The binder in this story, an antibody Fv, covers a largely helical patch where oily side chains sit among charged ones. That patch belongs to ESAT-6, a type VII secretion system (Wss) protein from Thermomonosporaceae. All the structures and binding outcomes here are computed, and none is measured.

The target, possibly one domain of the full protein: MAGVLFDNPFYAKLGQAVNGVRKDAIDLERMLNSSFDVAQRAQRDPSFHSSVDNQRRQLRWALLSIVQAAEDALRNTPTKVTAEEAVLGGKGPYGSPSPW

The starting design: VH: QVQLVQSGAEVKKPGSSVKVSCKASGGNFDDSVYGWVRQAPGQGLEWVGSVIPILDMANYARKFQGRVTITADKSSNIAYMELTSLRFEDTAVYYCARIDNYDDEDGLLRLLDGVGVWGQGTTVTVSS VL: QSALTQPPSASGSPGQSVTISCTGTYNDVGIYSYVSWYQQHAGKVPKLMIFEDSKRPSGVPDRFSGSKSGNTASLTVSGLQAEDEADYYCSSRVGSLTLWVFGGGTKLTVL

Residues are numbered sequentially along each chain, not by an antibody scheme. Binder residues are marked heavy or light, and the others belong to the target.

At the outset, the heavy chain gathers around Trp61 and Leu64, reaches Ala25 and Ile26, and forms salt bridges with Arg60 and Glu71. The light chain covers the stretch from Leu64 to Asn76. Each mutant is built on, and compared with, the current lead, which begins as the starting design.

## Mutant 1: heavy 31 and 54

Heavy D31R replaces a hydrogen-bond partner of Trp61, and heavy I54M alters a residue resting against Arg57, Gln58 and Trp61. The pair is predicted to make a much poorer binder, with no reliable placement on the target. A new positive charge near Arg57 may be unwelcome, though the two changes cannot be separated here.

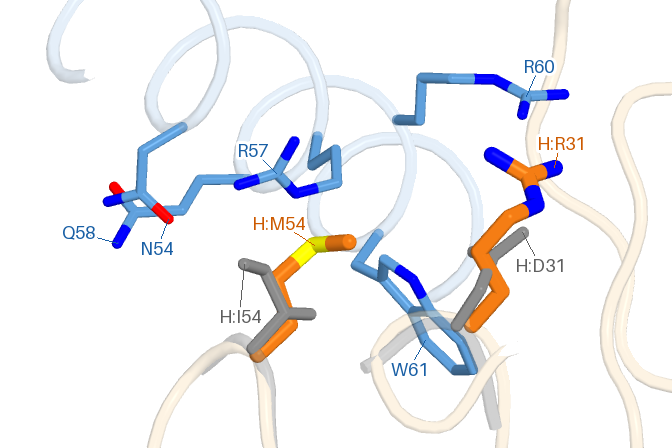
Heavy D31R and I54M overlaid on the earlier pose near Arg57, Gln58 and Trp61, with old side chains gray, new ones orange and target residues blue. Each close-up shows one of several predicted models, with close polar atoms joined by dashes; the text counts only contacts that most of the models share.

## Mutant 2: heavy 108 and light 34

Heavy L108Q changes a leucine lying against Ala25 and Ile26, while light Y34L removes a tyrosine that packs and hydrogen-bonds with Arg75. Predicted binding is worse. Heavy Gln108 touches Ile26 and Val67, and light Leu34 still meets Arg75, without the hydrogen bond. Either that loss or a polar amide on an oily patch could be responsible.

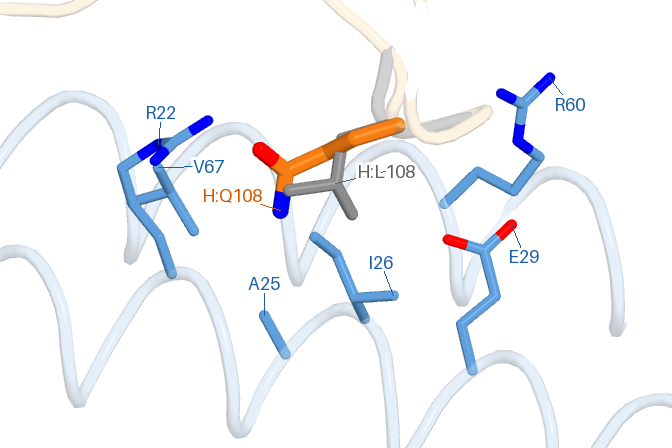
Heavy L108Q beside Ala25, Ile26 and Val67.

## Mutant 3: heavy 31, 55 and 109

Heavy D31G, L55T and L109I all alter neighbors of Trp61, and heavy Leu109 also touches Arg60 and Leu64. The result is likely a far looser binder, and no dependable pose emerges. Trimming two side chains and moving the branch point of a third may spoil the fit around the tryptophan.

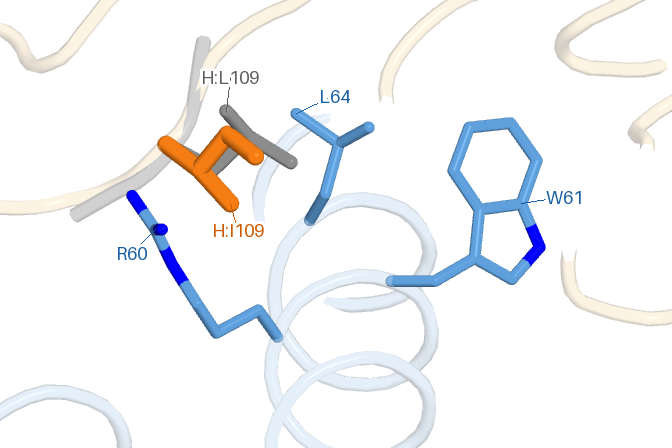
Heavy L109I with Arg60, Trp61 and Leu64.

## Mutant 4: heavy 31 and 103, light 34

Consider heavy D31E and D103E, which lengthen the acids facing Trp61 and Arg60, together with light Y34S, which removes the ring against Arg75. Predicted affinity is about the same, so the lead stays.

Both glutamates keep the old interactions, heavy Glu31 adds a salt bridge to Arg57, and heavy Asn101 now touches Trp61. Light Ser34 only grazes Arg75. Gains may offset losses, or the tyrosine may matter little, which would point to heavy L108Q as the trouble in mutant 2.

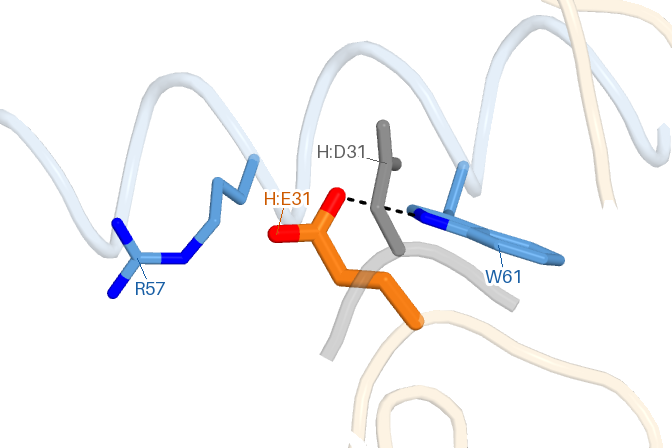
Heavy D31E next to Arg57 and Trp61.

## Mutant 5: heavy 30 and light 33

Heavy D30E extends a residue that brushes Arg57 and Trp61. Light S33G trims one that skims Asp72, Arg75 and Asn76. The modelled interface is about as stable as before, and neither change is kept. Heavy Glu30 reaches a salt bridge with Arg57, while light Gly33 hardly meets Arg75. Ion pairs at an exposed rim often earn little, because water already satisfies both charges.

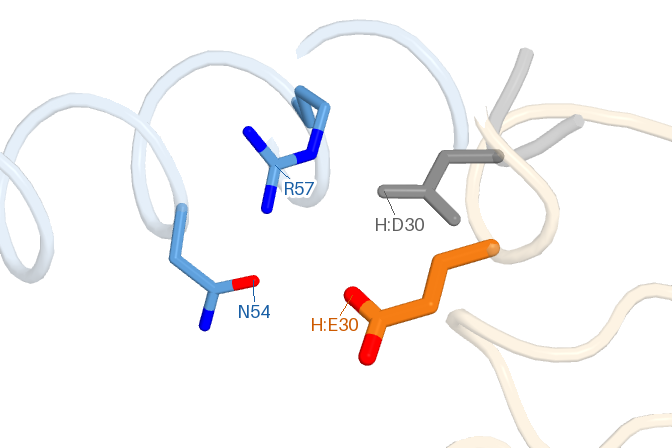
Heavy D30E near Asn54 and Arg57.

## Mutant 6: heavy 55 and 103

Heavy L55Y enlarges a residue packed against Trp61, and heavy D103G removes the acid paired with Arg60. Together they make a much poorer binder in the prediction, with no trustworthy pose. The ring may crowd Trp61, while glycine gives up the charge and may loosen its loop.

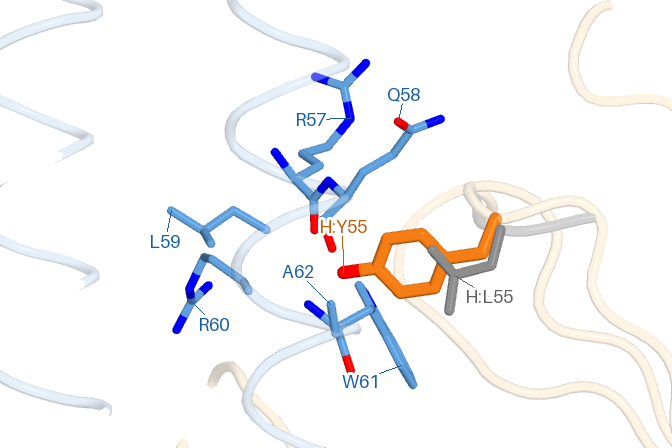
Heavy L55Y overlaid on the earlier pose, near Gln58, Trp61 and Ala62.

## Mutant 7: heavy 54 and light 97

Heavy I54M returns at the position touching Arg57, Gln58 and Trp61. Its companion, light L97R, replaces a leucine against Leu64, Ser65 and Gln68. Predicted binding is better, and this mutant becomes the current lead.

The pose shifts. Heavy Met54 keeps the same neighbors, perhaps fitting them more easily with its flexible chain. Light Arg97 hydrogen-bonds to the backbone of Trp100 in the target's tail, where heavy Arg62 meets Pro99 and Trp100, and light Tyr26 meets Pro97. Either change could drive the gain, but heavy D31R now looks the likelier culprit in mutant 1.

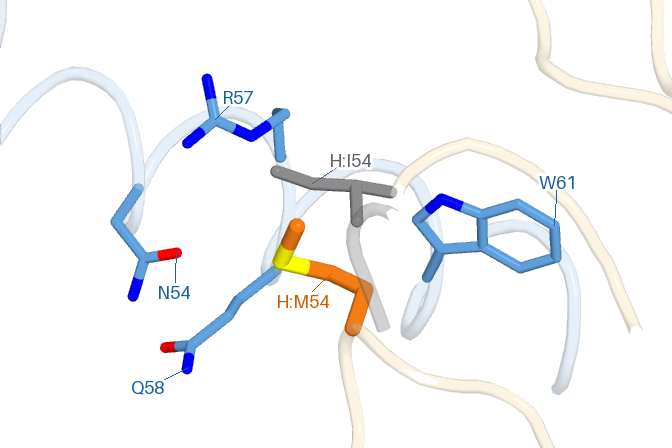
Heavy I54M against Arg57, Gln58 and Trp61.

## Mutant 8: heavy 30, 54 and 103

Heavy M54I restores isoleucine beside Arg57, Gln58 and Trp61. Heavy D30E lengthens the acid skimming Arg57 and Trp61, and heavy D103E the one paired with Arg60. This is likely a far looser binder than the current lead.

Both glutamates form salt bridges, and heavy Asp104 and Asp106 gain bridges to Arg22, but heavy Ile54 misses Gln58. Since each glutamate was tolerated earlier, suspicion falls on losing the methionine, although the contacts hardly explain so large a drop.

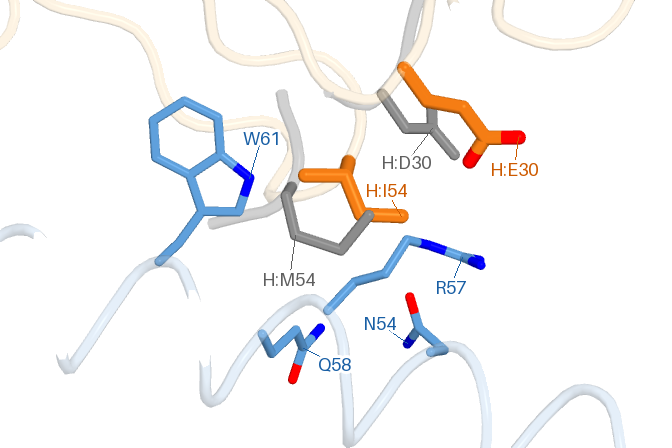
Heavy M54I and D30E with Arg57, Gln58 and Trp61.

## Mutant 9: light 28, 31 and 32

Take light D28G, I31H and Y32D, all in the first light-chain loop. Light Asp28 touches Pro97 and hydrogen-bonds to Ser98 in the target's tail, light Ile31 grazes Arg75, and light Tyr32 lies against Arg75 and Asn76. Predicted affinity rises, and all three changes enter the lead.

Several tail contacts disappear. Light Gly28 skims Arg75, light His31 brushes Tyr11, Arg75 and Thr79, and light Asp32 has no steady partner. Meanwhile light Asn27 gains Pro78, and the backbone of light Arg97 bonds to Asp72. The benefit may come from reseating the whole loop, since the new side chains touch so little.

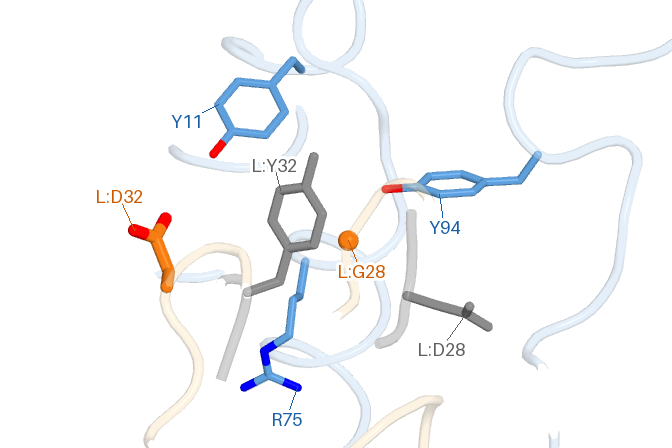
Light Y32D and D28G near Tyr11 and Arg75, with the old binder overlaid on the new pose.

## Mutant 10: light 93 and 98

Light R93A removes an arginine that pairs with Asp72 but also sits near the positive Arg75. Light T98S trims a residue just reaching Gln68. The modelled interface is more stable, and both changes are carried forward.

Light Ala93 makes a backbone hydrogen bond with Arg75 and light Ser98 hydrogen-bonds to Gln68, while light Val94 leaves Trp100. Smaller side chains may let the loop settle closer, though neither change can claim the gain alone.

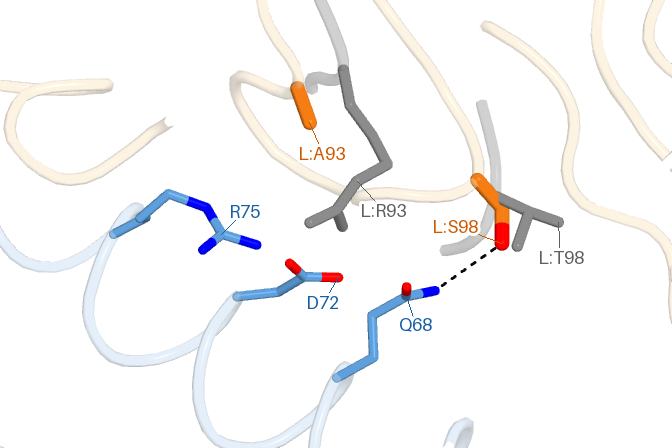
Light R93A and T98S with Gln68, Asp72 and Arg75.

## Mutant 11: heavy 110 and light 96

Heavy R110S removes an arginine that bridges to Glu71 while lying near Arg22. Light S96Y replaces a hydrogen-bond partner of Asp72. The pair is expected to make a much poorer binder, and its position on the target is uncertain. Losing the salt bridge, forcing a ring into a serine's space, or both could explain it.

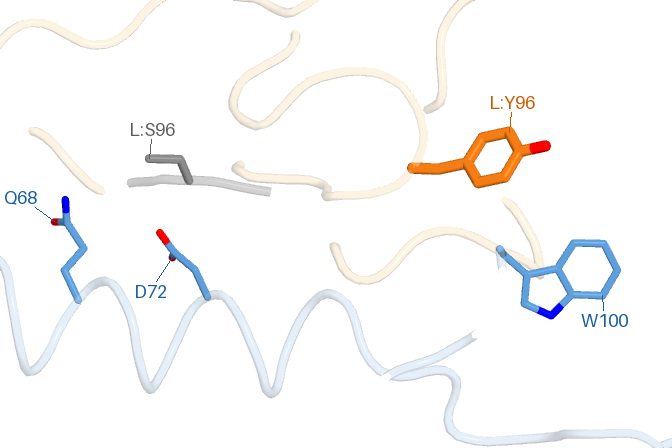
Light S96Y overlaid on the earlier pose, near Gln68, Asp72 and Trp100.

## Mutant 12: heavy 101 and light 93

Heavy N101P alters a residue touching Trp61, and light A93R restores arginine where the backbone bonds to Arg75. Predicted binding is essentially unaffected, so the lead stands.

Heavy Pro101 still packs against Trp61, and light Tyr26 picks up Pro78. Light Arg93 touches Gln68 and regains Asp72, but again sits near Arg75, and light Arg97 loses its backbone bond to Asp72. Attraction and repulsion may roughly cancel.

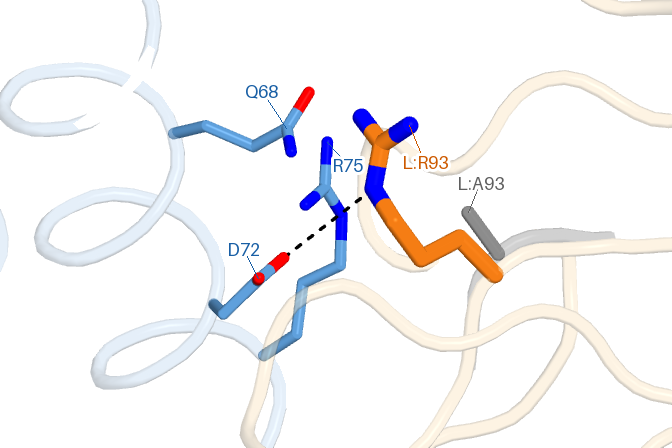
Light A93R among Gln68, Asp72 and Arg75.

## Mutant 13: heavy 52 and 109

Heavy I52N and L109E put polar groups in place of hydrophobic neighbors of Trp61, the second of which also touches Arg60 and Leu64. The result is likely a far looser binder, lacking any convincing pose. Burying an amide and an acid probably costs more than nearby Arg60 could repay.

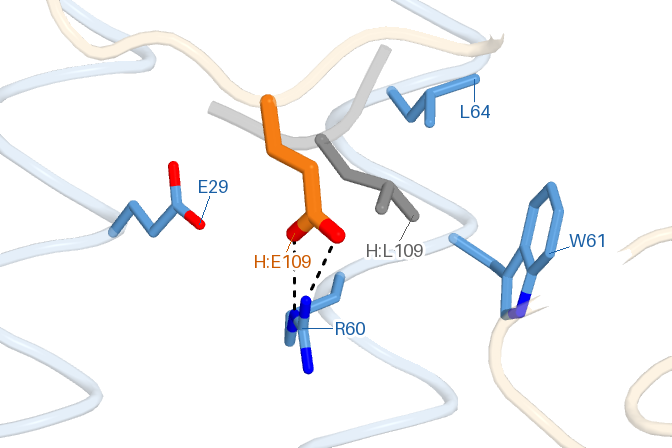
Heavy L109E near Arg60, Trp61 and Leu64.

## Mutant 14: heavy 28 and 30, light 93

Consider heavy N28S, at a position with no steady contact, heavy D30E, at one grazing Trp61, and light A93R, at the backbone link to Arg75. Predicted affinity is about level, and none is kept.

Heavy Ser28 stays clear of the target, heavy Glu30 bridges to Arg57, and heavy Asp31 loses its bond to Trp61. Light Arg93 again pairs with Asp72 next to Arg75. Once more, added salt bridges bring no evident benefit.

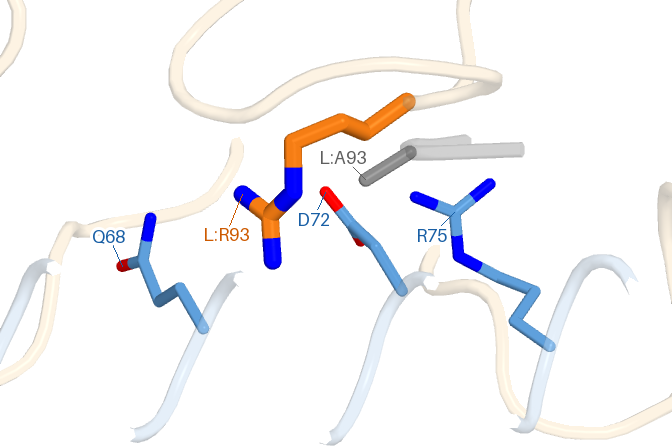
Light A93R beside Asp72 and Arg75.

## Mutant 15: light 31 and 93

Light H31I replaces a histidine that, in the current lead, hydrogen-bonds to Tyr11 and packs against Tyr11 and Thr79. Light A93R again alters the residue bonded to Arg75. The modelled interface is less stable.

Light Ile31 finds no lasting partner, while light Arg93 sits by Asp72 and Arg75 as before. Because that arginine was tolerated in mutants 12 and 14, losing the histidine's polar ring is the likelier cause.

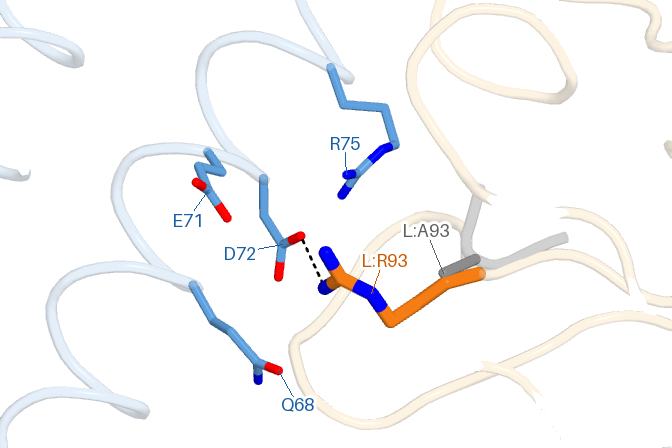
Light A93R with Gln68, Glu71, Asp72 and Arg75.

## Mutant 16: heavy 57 and 108, light 33

Heavy M57N changes a contact with Ser65, heavy L108W enlarges the residue against Ala25 and Ile26, and light S33E replaces a hydrogen-bond partner of Arg75. The prediction is a much poorer binder with no settled pose. Tryptophan may be too bulky for the leucine's spot, but any of the three could contribute.

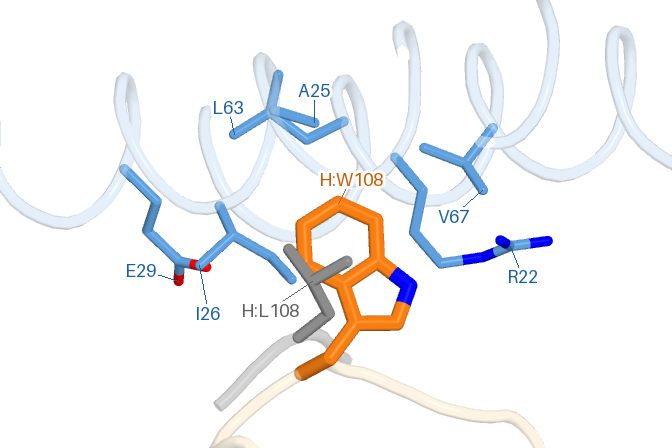
Heavy L108W near Ala25, Ile26 and Val67.

## Mutant 17: heavy 111 and light 96

Heavy L111S shrinks a leucine packed against Trp61 and Leu64, and light S96K replaces the serine bonded to Asp72. Predicted binding is far worse.

Heavy Ser111 only skims Leu64 and Gln68, and light Lys96 holds no steady contact, despite a charge that might suit Asp72. Heavy Asp31 loses Trp61, and a new bridge from heavy Asp106 to Arg22 fails to compensate. A gap in the hydrophobic center and the lost serine bond are both plausible causes.

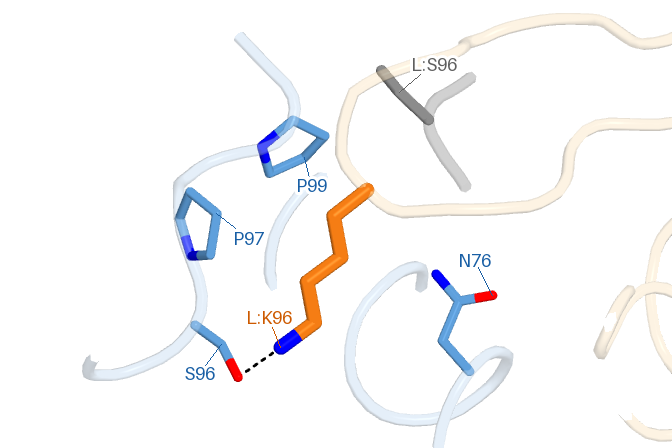
Light S96K near the target's Asn76, Ser96, Pro97 and Pro99, with the old binder overlaid on the new pose.

## What this target wants

The best design is mutant 10, which carries heavy I54M and light D28G, I31H, Y32D, R93A, L97R and T98S. It is predicted to bind far better than the starting design, with moderate confidence in the modelled interface.

Its sequence: VH: QVQLVQSGAEVKKPGSSVKVSCKASGGNFDDSVYGWVRQAPGQGLEWVGSVIPMLDMANYARKFQGRVTITADKSSNIAYMELTSLRFEDTAVYYCARIDNYDDEDGLLRLLDGVGVWGQGTTVTVSS VL: QSALTQPPSASGSPGQSVTISCTGTYNGVGHDSYVSWYQQHAGKVPKLMIFEDSKRPSGVPDRFSGSKSGNTASLTVSGLQAEDEADYYCSSAVGSRSLWVFGGGTKLTVL

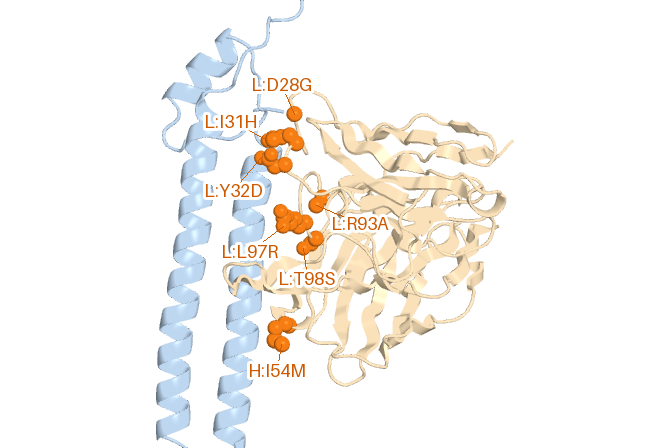
The final complex, with the target pale blue, the binder pale orange and side chains that differ from the start as orange spheres.

Because the changes came in groups, the lessons about single positions are inferences. Above all, the predictions favor a snug hydrophobic surround for Trp61 and Leu64, supplied by heavy Val33, Ile52, Met54, Leu55, Leu109 and Leu111, with heavy Leu108 covering Ala25 and Ile26. Around that center, they favor acids at heavy 31 and 103, facing Trp61 and Arg60, and keeping heavy Arg110 opposite Glu71.

On the light chain, they favor compact hydrogen-bonding residues: His31 against the target's Tyr11, which light Asp32 also bonds in the final model, and serines at 33, 96 and 98 for Arg75, Asp72 and Gln68. Light Arg97 lies along Gln68 and Arg75, and light 93 accepts alanine or arginine.

The predictions argue against polar or oversized replacements in the hydrophobic contacts, a positive charge at heavy 31, and large side chains at light 96. They also give little reason to chase extra salt bridges with Arg22 or Arg57 at the rim.